# A minibinder for an Aeromonas methyltransferase

The target was a class I SAM-dependent methyltransferase from Aeromonas.

Target sequence: MTSTDAITHDNDHSASPTPAHTAFTARLAAGAHLLNLDCGDGVDLCWLRDGGFRVTACEPELALARSASRRSGQAVRVCPIAGMRSVLPYDGIWLSRPTNLAGQQATDTLRHLATLLKPGALLALPVATDLAATMAQLAEQLTEDEIPLAICAEQPAQSAAASSYLLLTRTTA

Starting binder sequence: MKKRIKILKGKDGGRVIFPDDNDDPVERISYAPEDVTQEEIERFVRLVAKEEGISVSDVEYTVEDED

Predicted structure:
């Protein structure tokens, strides 16, 4: 009955990593500083923390943020994506909840996310609908609106209940 | 019915206590350490009112420094 037994028991219900999780973390340095946006009740947040990364987390819905804080043992900011700002950009951004990728609001959101991300770092963006159609529309939008992000990988959903992910990289200009 | 919260301003930003709840979770409203502003407090109070289904005037709060 030695130390850390409680930590081991707390990890028993962690989800297995998805291909998107694995692709997102494959090239991160130990201790990388990540941003988890719209973290919900903290499932992805716990997974990122179990990977040894330093995570800043936010969730705009108070009840979900409280749940995520209890699940993860860390602070979760009650803040929408638009309210996040940082003097220092992040080594990666994981968005846990699908967002609307149509129209001008999506362009504003993507520009904002680019400002939070180091050049060359990854943004993991969930897609709730047709992956191929969304990828084509997003690629055109990134070019036309001169957003410094480029799609570099796709990770189809493993099940009907899961989201597909697009991985985007912050371009250097 | 009124909902009470305590906002604690600390070196690492703010955190919030819900004294009427039977658990004792510590949650933070935080940016950098200096970001606990009146604007942020008012935004959080509106969020509490929305989640509880009550008017903003029924959310009672205090703001205290945490050492």
């Amino acid at each position: 009955m030695t130390s850390t037994d409680a930590i081991t028991h707390d990890n028993d219900h962690s989800a297995s990593p998805t291909p998107a999780h694995t692709a997102f973390t494959a090239r991160l340095a130990a201790g990388a500083h990540l941003l988890n946006l719209d973290c919900g009740d903290g499932v992805d947040l716990c997974w990122l923390r179990d990977g040894g990364f330093r995570v800043t987390a936010c969730e705009p819905e108070l009840a979900l943020a409280r749940s995520a804080s209890r699940r993860s043992g860390q602070a979760v900011r009650v803040c929408p994506i638009a309210g996040m700002r940082s003097v220092l950009p992040y080594d990666g951004i994981w968005l846990s909840r699908p967002t609307n990728l149509a129209g001008q609001q999506a362009t504003d959101t993507l520009r904002h996310l680019a400002t939070l991300l180091k050049p060359g770092a990854l943004l993991a963006l969930p897609v709730a609908t047709d992956l191929a159609a969304t990828m084509a529309q997003l690629a055109e939008q990134l070019t036309e609106d001169e957003i410094p992000l480029a799609i570099c990988a796709e990770q189809p959903a493993q099940s009907a209940a899961a989201s597909s992910y697009l991985l985007l990289t912050r371009t250097t200009a | 019915m009124k909902k009470r919260i305590k906002i604690l301003k600390g070196k690492d930003g703010g955190r919030v206590i819900f004294p009427d709840d039977n658990d004792d979770p510590v949650e933070r409203i935080s940016y950098a350490p200096e970001d606990v502003t009146q604007e942020e407090i008012e935004r959080f109070v509106r969020l509490v009112a929305k989640e509880e289904g009550i008017s903003v005037s029924d959310v009672e709060y205090t703001v205290e420094d945490e050492d």

Nothing here was measured; all structures and binding outcomes are computational predictions.

## The binder's helix and loops

The first candidate combined Phe18Gln in a binder loop with Glu51Lys in its helix. Neither old residue had assignable contacts, because the starting design, the initial reference, could not be placed reliably on the target. Swapped into the reference, the pair impaired predicted binding. This variant's placement was also uncertain, leaving the cause unclear.

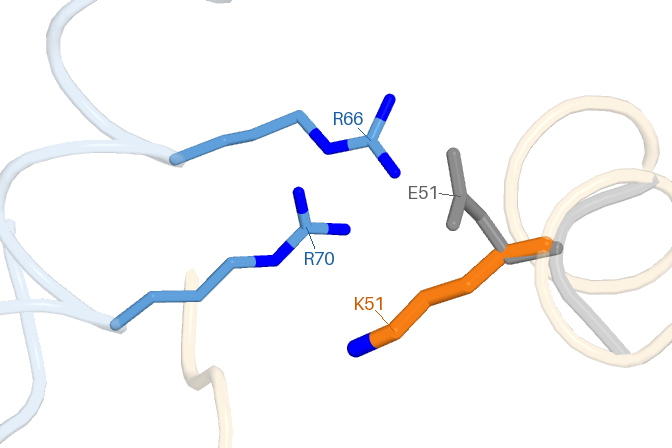
Glu51Lys near target Arg66 and Arg70, with the old binder overlaid on the new pose, the old side chain gray, the new one orange and target residues blue. Here and below, any dashes link polar atoms that lie close in one sampled model; only those that persist from model to model count as bonds in the text.

Asp35Tyr made an acidic loop residue aromatic, while Glu51Arg reversed a charge on the helix. The complex was predicted to bind less tightly than the reference. Again, no dependable arrangement emerged to explain why.

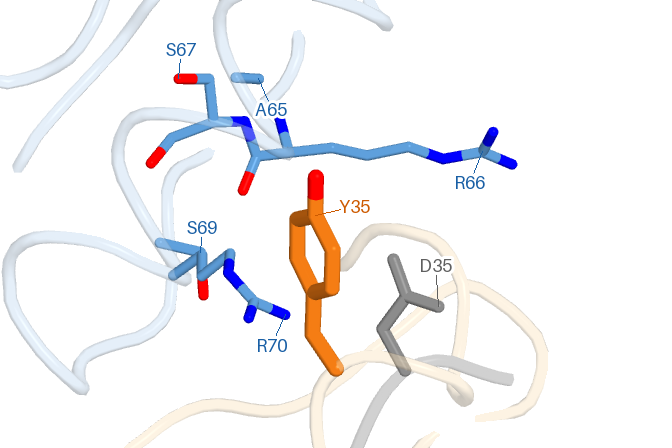
Asp35Tyr near target Arg66, Ser69 and Arg70, with the old binder overlaid on the new pose.

Asp23Leu in a loop and Arg28Leu in the third strand came with Phe44Ala and Glu51Gln in the helix. The short version: likely worse binding. With the docking unresolved, no single mutation could be blamed.

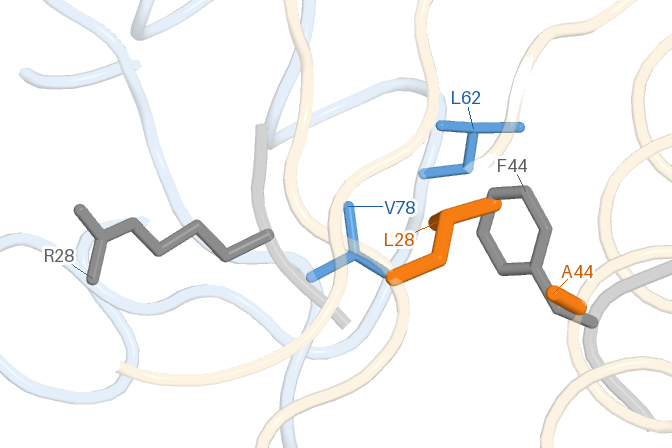
Arg28Leu and Phe44Ala in an overlay of old and new binders, with target Leu62 and Val78.

Ser30Ala and Ile54Leu altered loops, while Arg43Glu and Glu51Gln changed the helix's charges. When they were introduced, the modelled complex was weaker. Its geometry was too uncertain to suggest a reason.

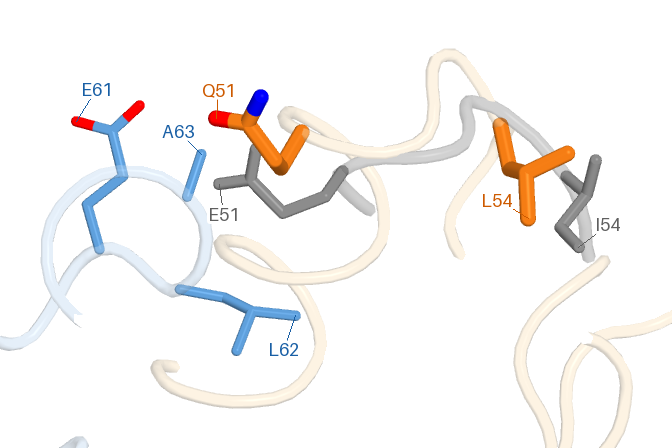
Glu51Gln and Ile54Leu with target Glu61, Leu62 and Ala63.

Gly10Phe and Asn22Pro put less flexible residues in loops, and Phe44Ala and Leu47Glu removed hydrophobic bulk from the helix. Together they reduced predicted binding. The fold may have suffered, but there were no trustworthy contacts to interpret.

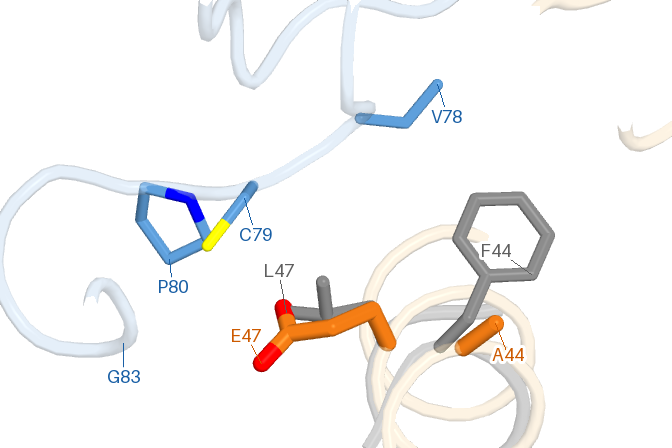
Leu47Glu and Phe44Ala in an overlay of the binders, with target Val78, Cys79 and Pro80.

Ser30Ala and Arg43Ala trimmed a loop hydroxyl and a long, basic helix side chain. This variant was expected to bind less tightly than the reference. Where it sat, and why it fell short, remained unclear.

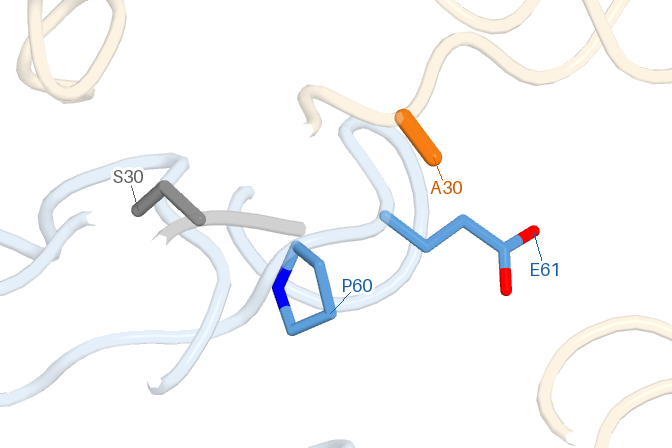
Ser30Ala in an overlay of the binders, with target Pro60 and Glu61.

The loop mutations Asp21Asn, Pro25Ile and Tyr31Arg accompanied Lys50Tyr in the helix. In brief, the prediction was worse binding. The model settled on no clear interface that could account for it.

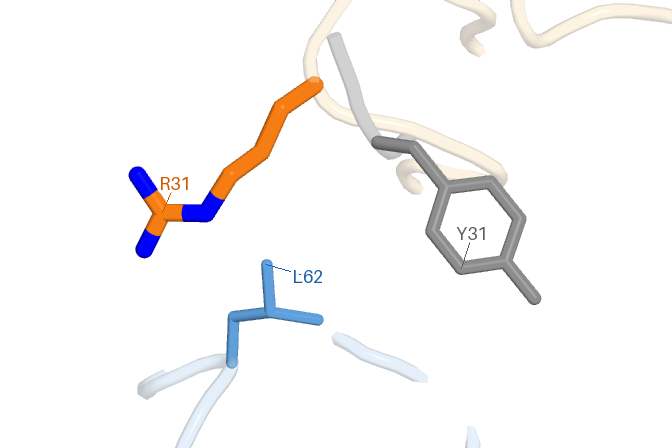
Tyr31Arg in an overlay of the binders, with target Leu62.

Phe18Leu and Asp21Leu replaced an aromatic ring and an acid in the binder's loops. With both in place, the computed complex was weaker. Its contacts were likewise too doubtful to explain the loss.

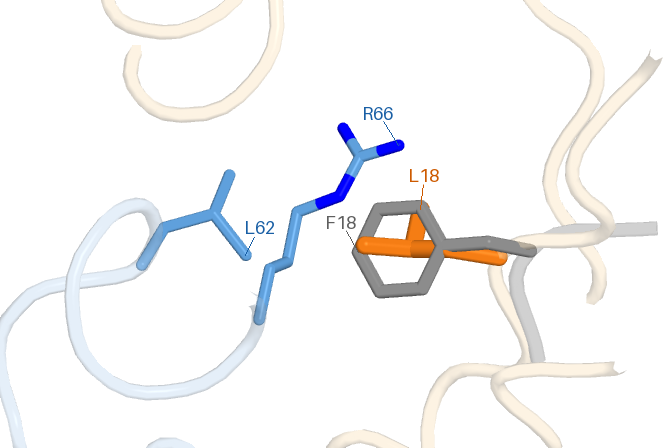
Phe18Leu in an overlay of the binders, with target Leu62 and Arg66.

## The third strand and its surroundings

Pro25Val changed the loop leading into the third strand, and Arg28Leu removed a positive charge from the strand itself. Neither old residue had an identifiable partner. Swapped into the reference, the pair greatly boosted predicted binding, and this candidate became the new reference.

The binder now had a defined position. Its Val25 backbone hydrogen-bonded to target Ser69, while Leu28 only grazed target Arg77. Valine supplies a backbone NH that proline lacks, and losing an arginine may have eased the approach to an arginine-rich surface, although neither mutation was tested alone.

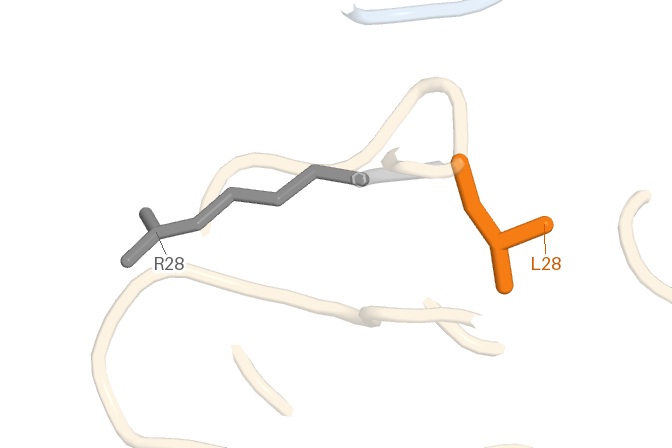
Arg28Leu, with the old binder overlaid on the new pose and no target residue near enough to draw.

Leu28Arg restored that arginine, alongside Glu51Asp. The binder's Glu51 had rested against target Leu62 and Ala63, hydrogen-bonded to the Ala63 backbone and formed a salt bridge with Arg66. The variant was predicted to bind far less tightly than the reference.

In a shifted pose, Arg28 lay against target Ala75, and Asp51 reached only Leu62. Binder Phe18 lost target Leu62, and binder Asp24 lost its bridge to Arg66 and its packing against Arg70. The shorter acid, the restored charge or both may have displaced the binder.

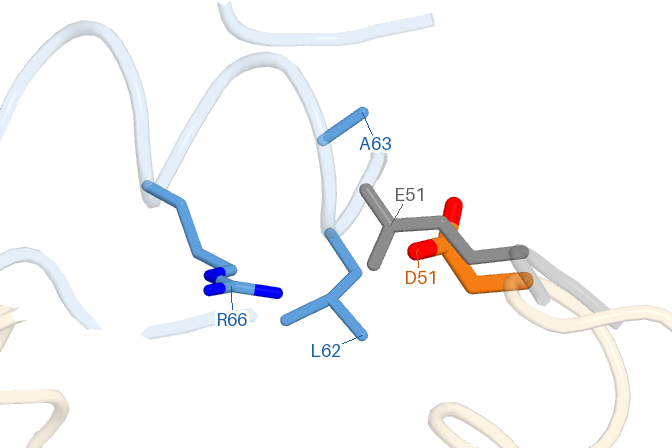
Glu51Asp with target Leu62, Ala63 and Arg66.

Tyr31Gly and Ala32Ser changed the loop after the strand. Tyr31 had pressed against target Arg77 and Arg85, hydrogen-bonding to the former and to the latter's backbone; Ala32 had no lasting contact. The short version: likely much worse binding.

Neither new residue held on to the target. Contacts also disappeared between binder Glu27 and target Ala75, Ile29 and target Cys79, and Arg43 and the target's Val78 backbone. In this pose, the tyrosine probably anchored the surrounding interface.

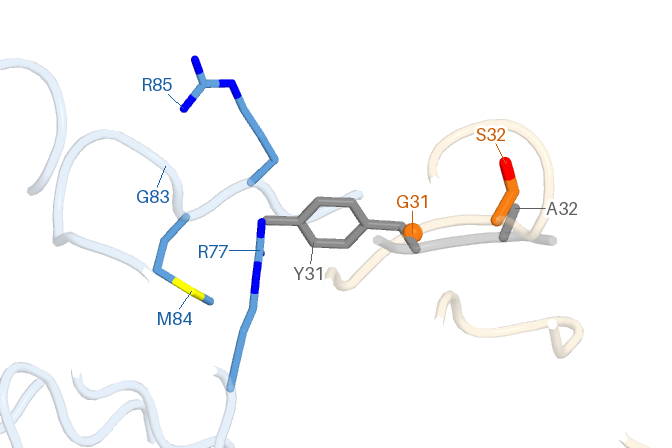
Tyr31Gly and Ala32Ser with target Arg77, Met84 and Arg85.

Another candidate combined Phe18Trp, Asp24Pro, Ile29Tyr and Glu51Asp. Phe18 had touched target Leu62 and Arg66, Asp24 had paired with target Arg66 and Arg70, Ile29 had met target Cys79, and Glu51 had engaged target Leu62, Ala63 and Arg66. With these mutations, the modelled complex was far weaker.

Trp18 kept only Arg66, Pro24 made packing contacts but no salt bridges, and both Asp51 and binder Arg43 lacked the earlier hydrogen bonds to target backbone. Tyr29 additionally reached target Gly83, and binder Asp23 took over the bridges to Arg66 and Arg70, but these gains apparently could not compensate.

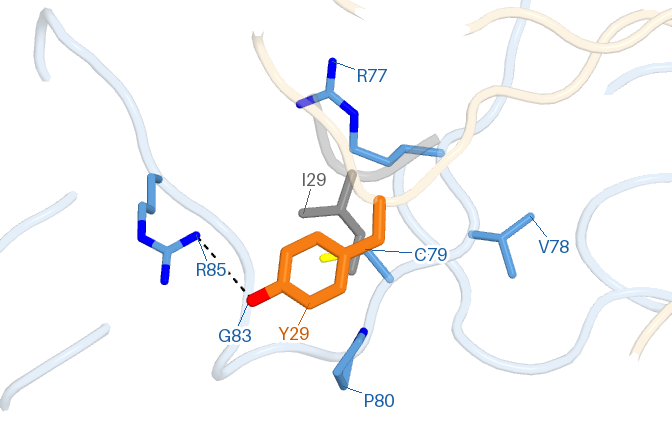
Ile29Tyr with target Arg77, Cys79, Gly83 and Arg85.

Asp21Glu and Glu27Leu were next combined with Tyr31Gly and Ala32Ser. Asp21 had bridged to target Arg66. Glu27 had lain against target Ala75 and Arg77, forming a salt bridge with the latter and pairing its backbone with Val76 and Val78. Tyr31 had held target Arg77 and Arg85, while Ala32 had no steady partner. Swapped in together, the mutations improved predicted binding, and all four were carried forward in the new reference.

The strand appeared to slide by one residue: Leu28 took over the backbone pairing, and Leu27 nestled against target Ala65, Arg66 and Val78, whose nonpolar portions plausibly suited leucine. Glu21 kept the Arg66 bridge. Gly31 made a backbone-to-backbone hydrogen bond with target Arg85, and Ser32 touched that residue while its backbone bonded to Arg77.

Elsewhere, binder Asp12, Asp23 and Val25 gained contacts with target Arg77, Arg70 and Arg66, respectively, as Phe18 and Asp24 lost some. Since the mutations at 31 and 32 had been harmful by themselves, their effect probably depended on the shifted pose.

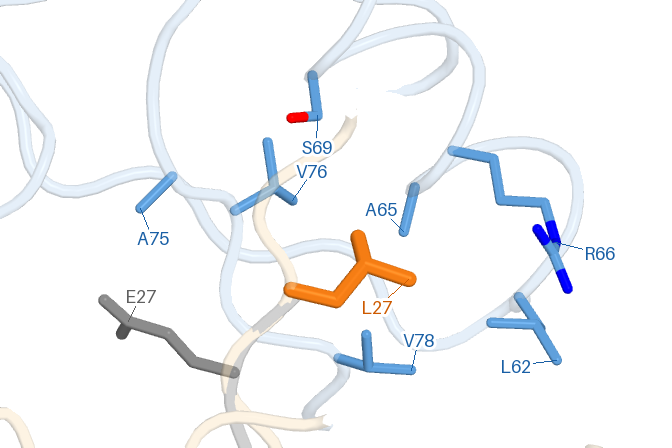
Glu27Leu with target Ala65, Arg66, Val76 and Val78.

## Around target Val78 and the nearby arginines

Leu27Arg put a charge where leucine had met target Ala65, Arg66 and Val78, and Phe44Leu removed a ring that had covered target Leu62 and Val78. The variant was predicted to bind far less tightly than the reference. It could no longer be placed reliably, perhaps because both mutations disturbed the same hydrophobic patch.

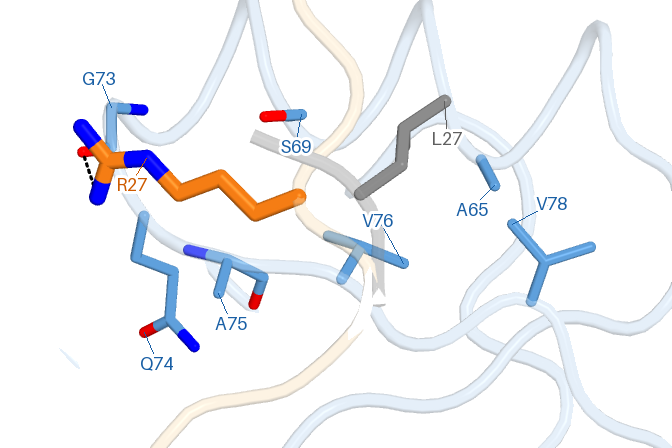
Leu27Arg with target Ala65, Ser69, Val76 and Val78.

Asp24Pro, Val25Glu, Ile29Phe and Phe44Arg came together. Val25 had leaned on target Arg66, Ser69 and Arg70, and Phe44 on target Leu62 and Val78; Ile29 only brushed Val78, and Asp24 had no persistent partner. In short, much worse binding was predicted. No credible docking remained to show why, though charging two nonpolar contact residues was a plausible cause.

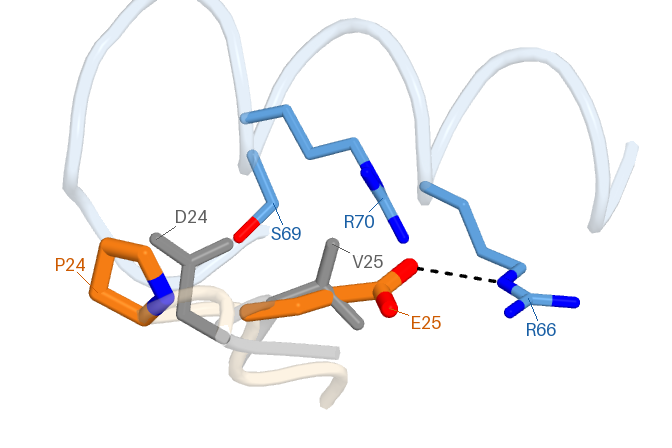
Val25Glu and Asp24Pro with target Arg66, Ser69 and Arg70.

Asp12Asn and Asp35Ser neutralized two loop acids. Asp12 had bonded through its backbone to target Arg77, and Asp35 had formed a salt bridge with target Arg85. When they were introduced, computed binding was about the same, and the reference stayed. Asn12 kept the backbone bond, while Ser35 hydrogen-bonded to Arg85 through backbone and side chain, possibly offsetting the lost bridge.

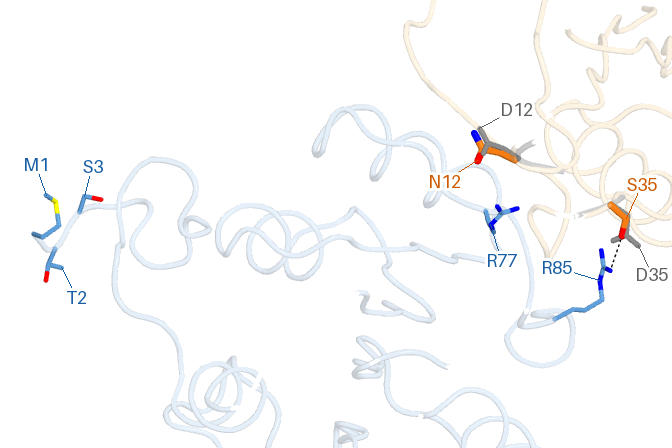
Asp12Asn and Asp35Ser with target Arg77, Arg85 and Met1 to Ser3.

Glu21Asp, Val25Pro and Leu27Glu restored starting residues, joined by Arg43Glu. Glu21 had paired with target Arg66, Val25 and Leu27 had lined the target helix around it, and Arg43 had touched target Pro80 and bonded to the Val78 backbone. Placed in the reference, the set sharply impaired predicted binding.

Asp21 and Glu27 both bridged to target Arg66, but Glu27 lost Ala65 and Val78, Pro25 retained only Arg70, and Glu43 had no stable contact. Binder Val26 lost target Ala75 and its backbone pairing with Val76, and binder Asp12 lost its bond to Arg77. An added salt bridge seemingly could not replace the packing and backbone bonds.

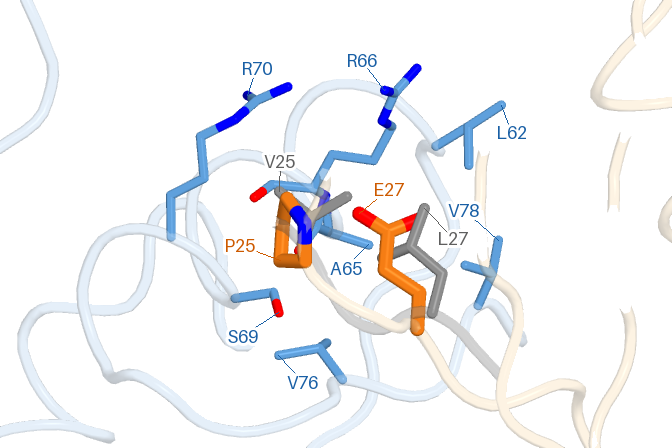
Leu27Glu and Val25Pro with target Ala65, Arg66, Arg70 and Val78.

## The interface as a whole

The best candidate carried Asp21Glu, Pro25Val, Glu27Leu, Arg28Leu, Tyr31Gly and Ala32Ser. It had a confidently modelled interface and was predicted to bind far better than the start.

Its sequence: MKKRIKILKGKDGGRVIFPDENDDVVLLISGSPEDVTQEEIERFVRLVAKEEGISVSDVEYTVEDED

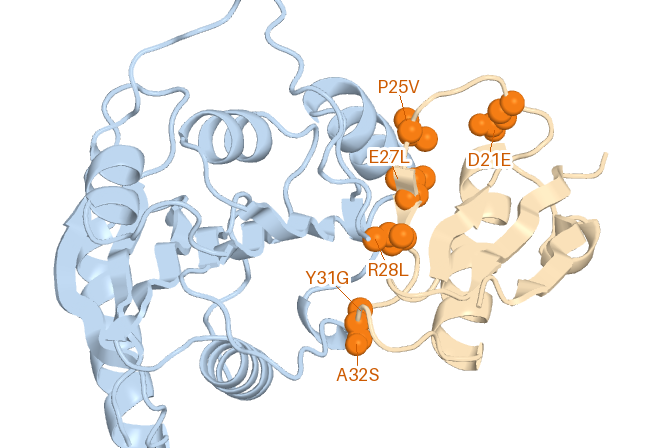
The whole final complex, with the target pale blue, the binder pale orange and side chains that differ from the start as orange spheres.

The predictions favored a binder strand whose backbone, at Val26 and Leu28, paired with target Val76 and Val78. Around it they favored nonpolar side chains: valine at binder position 25, leucines at 27 and 28, and phenylalanine at 44 over target Leu62 and Val78. Acids at binder positions 21, 23 and 51 complemented target Arg66, with Asp23 also reaching Arg70, while binder Arg43 bonded to the target backbone. Binder Glu40 and Asp35 paired with target Arg85, although neutral polar residues were tolerated at 12 and 35.

Most of these preferences were inferred from grouped mutations. With that caveat, the predictions argued against charges at 25, 27, 28 or 44, proline at 25, a shorter acid at 51 and charge reversal at 43. They favored small residues at 31 and 32 together only in the company of Glu21 and Leu27, where the loop's backbone could reach the target.